Engineer: The target is a helix-hairpin-helix DNA-binding motif class 1 domain-containing protein from Thioalkalivibrio.

Target sequence: MALGLSLGSPVTAGEQVPVNVNSAPLEELVTLSNVGEVTARAILEHREEHGDFESVQALTEVSGIGERTVEMNLDRIELE

Starting antibody Fv, each chain numbered sequentially: VH: EVTLKESGPALVKPTQTLTLTCTFSGFSLATSKGGGGWIRQPPGKALEWLANIYRNDRKAYNPSLKNRLTISKDTSKNQVVLTMTNMDPVDTATYYCARVRLETFDVWGQGTMVTVSS VL: DIQMTQSPSSLSASVGDRVTITCLASEDILNFLAWYQQKPGKAPKLLIYAADDLQSGVPSRFSGSGSGTDYTLTISSLQPEDFATYYCQQSLREPATFGGGTKVEIK

Structure prediction before any mutation:
């Protein structure tokens, strides 16, 4: 059953590319659910100010990222 | 207070390798926020981005030039280095280094003109 | 690659004029847009980042606006030191790309 192929939807099942939050450029960061321009820049600010995120949960230290945003993206977030 | 200065040859022959060095003053590549980048401008033409290197040593290259470019940094000398192989007359341009903050270039060096000619 | 198209390519204006320069991106760039000023023989200088945020030390007569693919730089009252070439730059997608420039000349 080919359910979940939603043409034109910003969120589609099964084909999301992993995002390394410690090295990804802006164009990759904005593909995370609930991460737009402001939150993507806040991720970059964190990397510049505090260095690498040491855990997936450390993303919640970024303004605009709460537990729900982390949970929505768990399958995609990498730290390497 | 933050200043950047490019150094390298003014004249390069076709096929040679260009090495440019950017020296930062008033800003520490090791400890300060931001990174370094290189942008060039052919005479009378638009700016073209070449490469960035970030605080965590991540590197990004213009894909059209990726096979020819290498960017590195030496934090002990507070320098960013760009190497570009197989130079051609079309590569004649002013080469700028700049500080990268949040993917924009907020401080620029004065630029160095590189002419590629037989 | 995201293409940035600036218009006009050049304009002539007098001191005190209101000047408007436009920049069109080939795709939505989500306000990741910067404006630079470049005087002859000099390096570019950052004026505006994030489409409408004024860089520290830049006079308030400079402002940016727009969203999506359409962006504008405005100089509310042109001063003698503002005669220069202006470039936009998108920073959403690698490679970073610049507009072709707009030369602002003395009328």
């Amino acid at each position: 059953m080919a359910l979940g192929l939603s043409l034109g939807s910003p969120v589609t099942a099964g084909e999301q590319v992993p995002v390394n939050v410690n090295s990804a450029p802006l164009e990759e960061l904005v593909t995370l659910s609930n991460v737009g321009e402001v939150t993507a820049r806040a991720i970059l600010e964190h990397r510049e100010e505090h260095g690498d995120f040491e855990s997936v949960q450390a993303l919640t230290e970024v303004s605009g990222i709460g537990e729900r945003t982390v949970e929505m993206n768990l399958d995609r977030i990498e730290l390497e | 207070e933050v200043t950047l200065k490019e150094s390298g040859p003014a004249l390069v022959k076709p096929t040679q390798t260009l090495t440019l060095t950017c020296t930062f003053s008033g800003f520490s590549l090791a400890t300060s926020k931001g990174g370094g980048g290189w942008i060039r401008q052919p005479p009378g033409k638009a700016l073209e981005w070449l490469a960035n290197i970030y605080r965590n040593d991540r590197k990004a290259y213009n894909p059209s030039l990726k096979n020819r470019l290498t960017i590195s940094k030496d934090t002990s000398k507070n320098q960013v280095v760009l190497t570009m192989t197989n130079m051609d007359p079309v590569d004649t341009a002013t080469y700028y280094c700049a500080r990268v903050r949040l993917e924009t270039f907020d401080v620029w060096g004065q630029g160095t003109m590189v002419t590629v000619s037989s | 690659d995201i293409q940035m198209t600036q218009s006009p390519s050049s304009l002539s204006a007098s001191v005190g004029d209101r000047v408007t320069i436009t920049c069109l991106a080939s795709e939505d760039i989500l306000n990741f847009l910067a404006w630079y000023q470049q005087k002859p023989g000099k390096a570019p200088k950052l004026l505006i980042y994030a489409a409408d945020d004024l860089q520290s030390g830049v006079p308030s007569r400079f402002s940016g606006s727009g969203s999506g693919t359409d962006y504008t730089l405005t100089i509310s009252s042109l001063q003698p030191e503002d005669f220069a070439t202006y470039y936009c730059q998108q920073s959403l997608r690698e490679p970073a790309t610049f507009g072709g420039g707009t030369k602002v000349e003395i009328k």

Analyst: All structures, and all verdicts on whether a substitution helps, harms or preserves binding, are computed rather than measured.

Engineer: What does L to F at position 92 of VL do?

Analyst: It ranks higher and becomes the template. Leucine lies against target L26 and E27, with a backbone hydrogen bond to E27. Phenylalanine instead rests on target E27 and V30, while VH L102 leaves target R41. Reaching the hydrophobic valine may explain the gain.

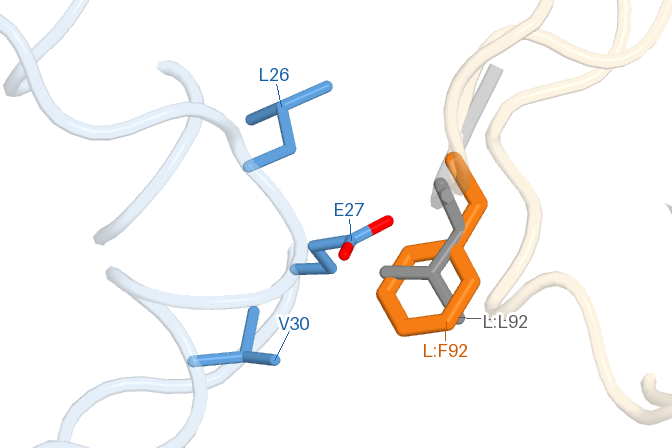
VL L to F at position 92 with target L26, E27 and V30, showing the old side chain in gray, the new in orange and the target's residues in blue. In every panel, a dashed line is a polar contact in that particular model; the text follows the consensus of the predictions, so the two can differ.

Engineer: And G to Q at position 34 of VH?

Analyst: It scores about level, so the template stays. Either residue only grazes target E48. Nearby, VH K33 loses its salt bridge to target E49 while VH R55 gains one to target D52, among other exchanges that may cancel out.

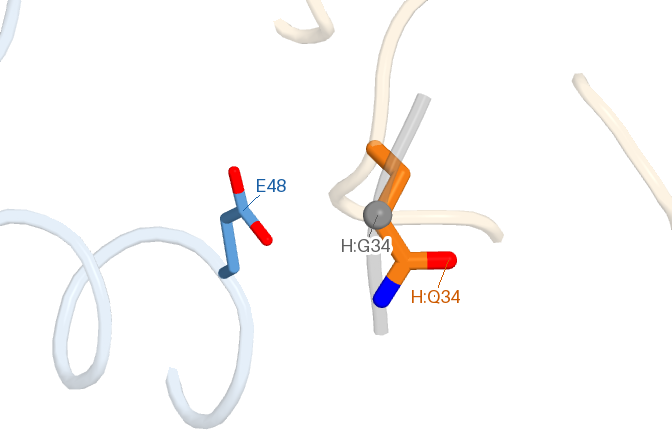
VH G to Q at position 34, with target E48.

Engineer: What about A to K at position 50 and R to N at position 93, both in VL?

Analyst: The pair scores below the template. VL K50 puts a positive charge against target R41, which alanine hardly reaches. VL N93 trades a salt bridge with target E27 for a hydrogen bond. Either change could be responsible.

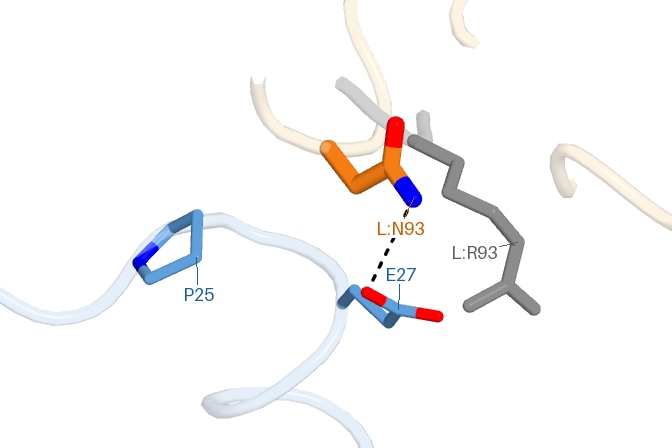
VL R to N at position 93, with target P25 and E27.

Engineer: How do S to Y at position 91 and A to Y at position 96 of VL fare?

Analyst: They give a predicted gain, and both are carried forward. VL Y91 settles against target L26, which serine only brushes, and VL Y96 just reaches target P25. VL D53 also gains a salt bridge to target R41. Better hydrophobic coverage is a plausible cause, though neither tyrosine can be credited alone.

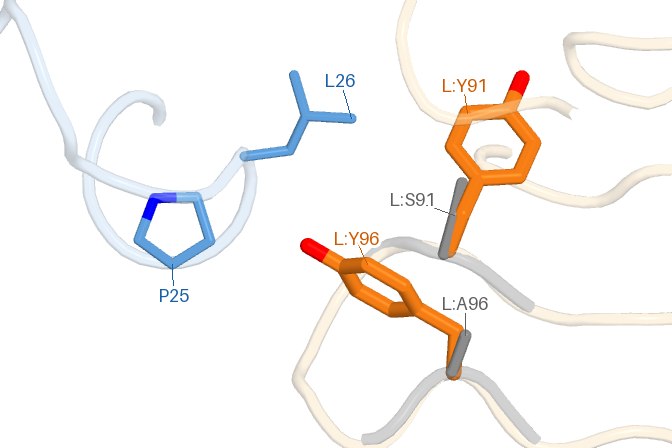
VL S to Y at position 91 and A to Y at position 96, with target P25 and L26 and the old binder laid onto the new pose.

Engineer: Take L to Y at position 102 of VH with N to H at position 31 of VL.

Analyst: That design ranks lower. VH Y102 adds a hydrogen bond to target E49 but gives up leucine's hydrophobic contact with target L44. VL H31 loses asparagine's hydrogen bond to target E37. The new contacts apparently fail to repay those losses.

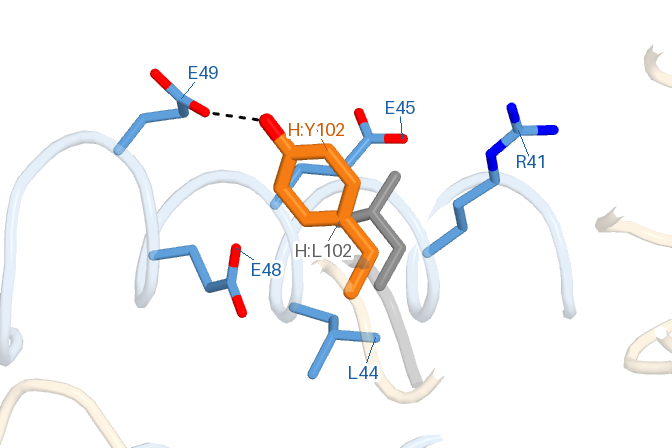
VH L to Y at position 102, with target L44, E45, E48 and E49.

Engineer: What happens with P to E at position 95 of VL?

Analyst: There is a large predicted loss. Neither residue holds a contact with the target, so direct interactions don't explain it. Proline may shape CDR-L3, which would fit VL F92 losing the backbone hydrogen bond it makes to target E27 in the current template.

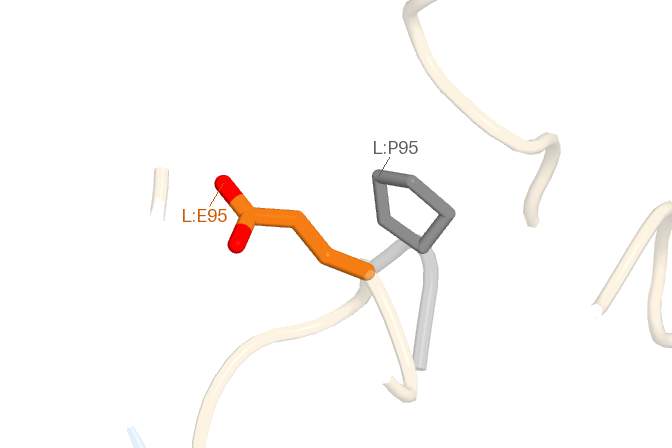
VL P to E at position 95, with no target residue near enough to draw.

Engineer: And F to L at position 92 of VL, on this template?

Analyst: It comes out behind in the prediction. Here both residues touch target L26 and E27 and make the backbone hydrogen bond, but only phenylalanine reaches target V30. That supports the idea that its extra reach matters.

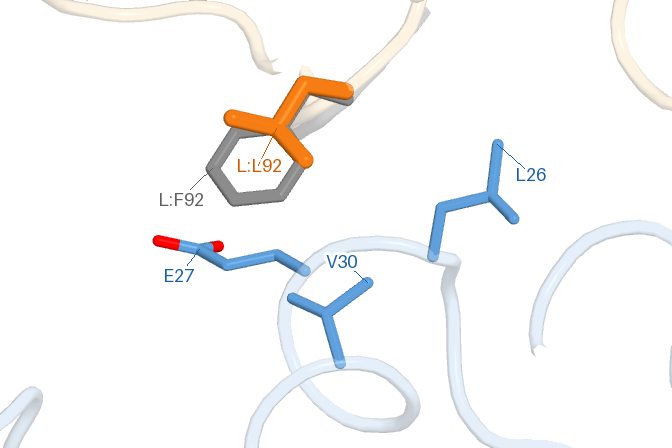
VL F to L at position 92, with target L26, E27 and V30.

Engineer: What about L to N at position 30 and R to K at position 93, both in VL?

Analyst: This design scores above the template and replaces it. VL N30 leaves target V30 and only skims target E37, while VL K93 stays against target E27 without arginine's salt bridge. VL E94 gains contact with target P25, but the contacts offer no clear explanation, and the substitutions' effects can't be separated.

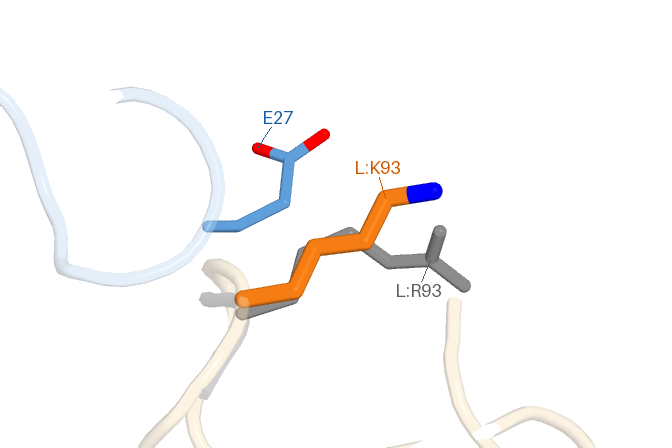
VL R to K at position 93, with target E27.

Engineer: How does N to D at position 56 of VH fare with K to R at position 93 of VL?

Analyst: It ranks far lower, even though the salt bridge to target E27 returns. VH N56 hydrogen-bonds to target D52 and the backbone of target N22, and aspartate keeps neither bond. Replacing a hydrogen-bond donor with a negative charge near an acid is a likely cost, though not isolated here.

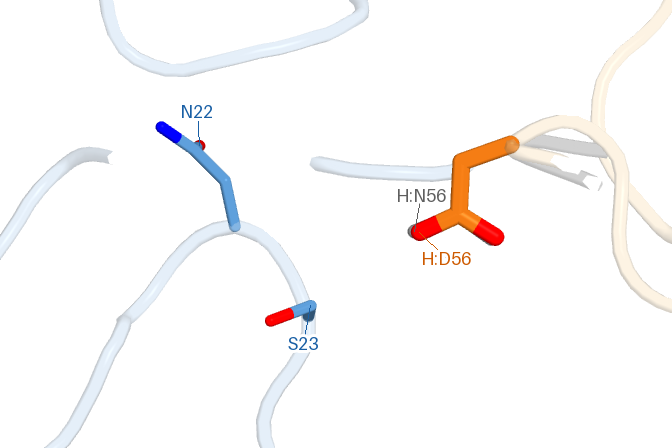
VH N to D at position 56, with target N22 and S23 and the old binder laid onto the new pose.

Engineer: Take E to R at position 103 of VH with F to Y at position 92 of VL.

Analyst: Together they are predicted to destabilize the complex greatly. In the template, VH E103 lightly touches target L26, L44 and R47, and VL F92 covers target L26, E27 and V30. The new design has no reliable modelled placement, so repulsion from target R47 or a poorly accommodated hydroxyl is only a guess.

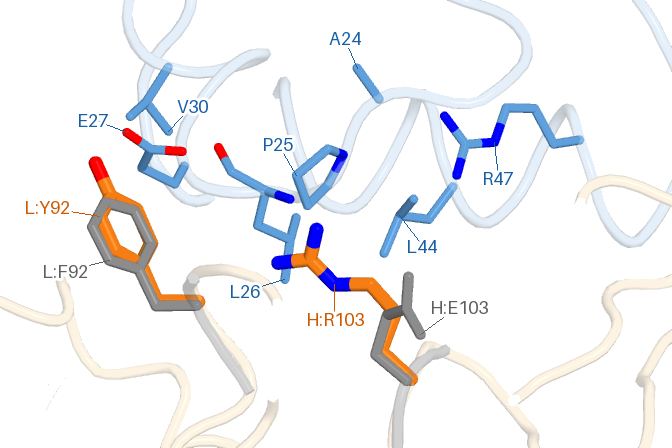
VH E to R at position 103 and VL F to Y at position 92, laid onto the template's pose, with target L26, E27, V30, L44 and R47.

Engineer: And K to G at position 33 with N to D at position 56, both in VH?

Analyst: The pair falls far behind in the prediction. VH G33 makes a backbone hydrogen bond to target E48 but forfeits lysine's salt bridge to target E49. VH D56 again loses asparagine's hydrogen bonds. Its presence in both poorly ranked pairs casts suspicion on it without proving the case.

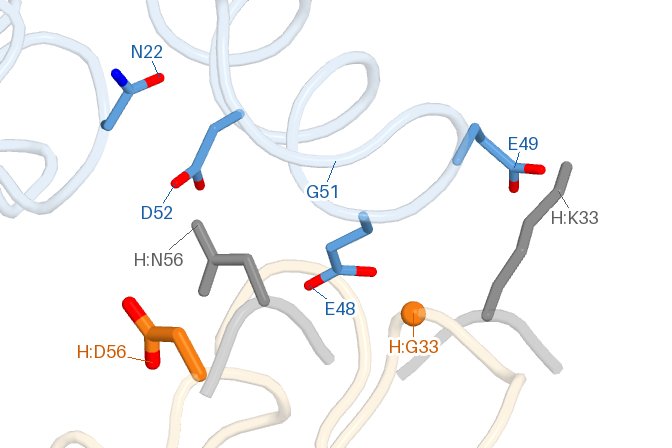
VH K to G at position 33 and N to D at position 56, with target N22, E48, E49 and D52.

Engineer: What comes of L to N at position 102 of VH and F to N at position 92 of VL?

Analyst: The result is a large predicted loss. VH L102 lies along target L44, E45 and E48, and VL F92 reaches target L26 and V30. Small polar amides probably cover these surfaces poorly, but the new structure is too uncertain to read contacts from.

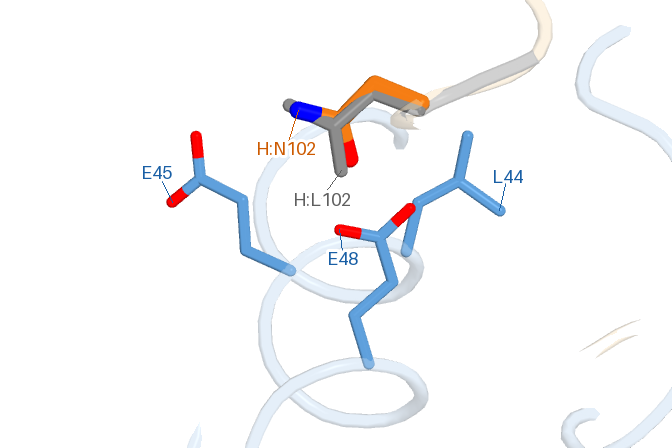
VH L to N at position 102, laid onto the template's pose, with target L44, E45 and E48.

Engineer: What does F to W at position 32 of VL do?

Analyst: It scores far below the template. Tryptophan keeps phenylalanine's contacts with target L26 and E37 and adds target R41, so the contacts don't account for the drop. The larger ring may simply fit less well.

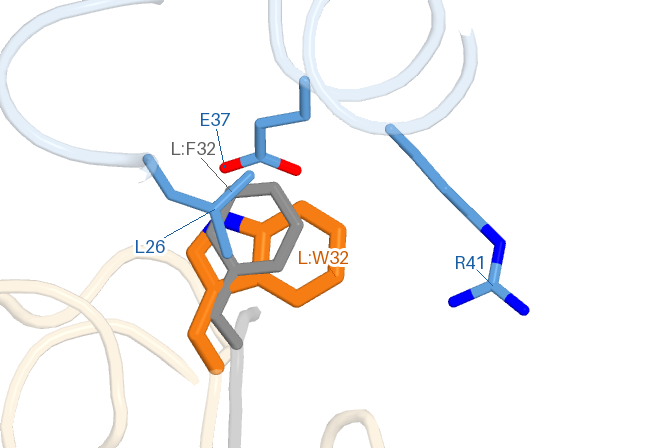
VL F to W at position 32, with target L26, E37 and R41.

Engineer: And R to K at position 101 of VH?

Analyst: It ranks far lower. Arginine forms a salt bridge with target E48, which lysine scarcely touches. Charge alone seems insufficient, and arginine's longer reach and broad guanidinium group may be needed.

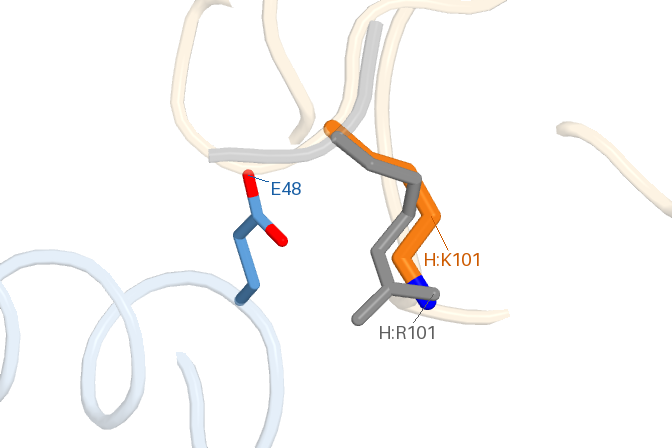
VH R to K at position 101, with target E48.

Engineer: What about R to Y at position 58 of VH?

Analyst: It is predicted to destabilize the complex. Tyrosine still rests on target N22 and S23, but loses the salt bridge to target D52 and the hydrogen bond to the backbone of target L79. Those polar contacts probably give arginine its advantage.

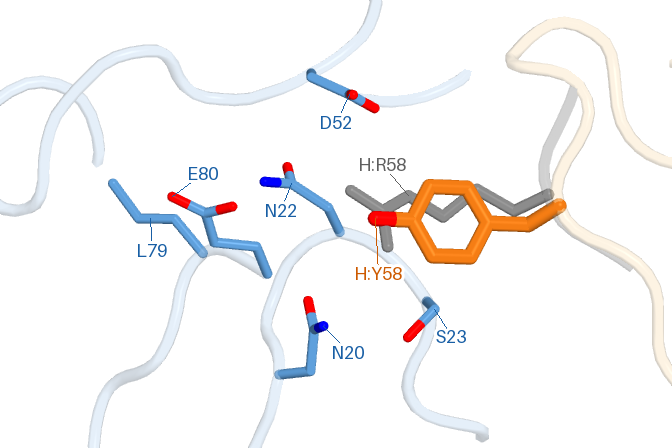
VH R to Y at position 58, with target N22, S23, D52 and L79.

Engineer: Which design is best overall?

Analyst: The current template, which ranks far above the start and has a confidently predicted interface. Its substitutions are all in VL: L to N at position 30, S to Y at position 91, L to F at position 92, R to K at position 93 and A to Y at position 96.

Final sequence: VH: EVTLKESGPALVKPTQTLTLTCTFSGFSLATSKGGGGWIRQPPGKALEWLANIYRNDRKAYNPSLKNRLTISKDTSKNQVVLTMTNMDPVDTATYYCARVRLETFDVWGQGTMVTVSS VL: DIQMTQSPSSLSASVGDRVTITCLASEDINNFLAWYQQKPGKAPKLLIYAADDLQSGVPSRFSGSGSGTDYTLTISSLQPEDFATYYCQQYFKEPYTFGGGTKVEIK

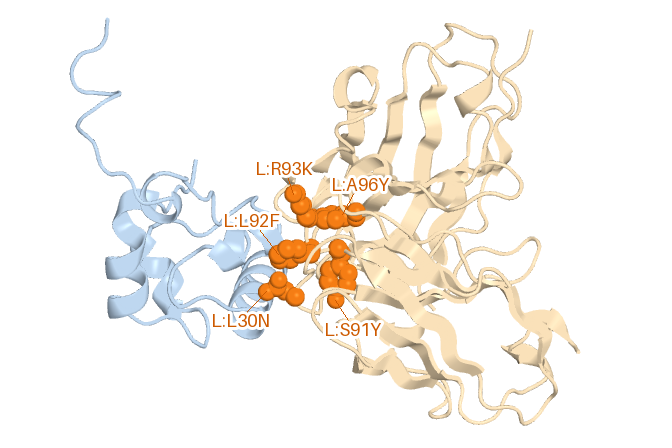
The whole final complex, with the target pale blue, the binder pale orange and side chains that differ from the start as orange spheres.

Engineer: What does this target want from a binder?

Analyst: The predictions favor aromatic cover over target L26 and V30, with phenylalanine at VL 92 and, as a pair, tyrosines at VL 91 and 96. They favor arginine at VH 101 and 58, facing target E48 and D52 respectively. Paired substitutions suggest, less firmly, keeping hydrophobic VH L102 against target L44, positive VH K33 by target E49, and the amides of VH N56 and VL N31 by target D52 and E37.

They disfavor enlarging VL F32 to tryptophan, swapping VH R101 for lysine, and replacing VL P95 with glutamate, even though that proline has no steady contact. Placing like charges beside target R41 or D52 is probably also best avoided.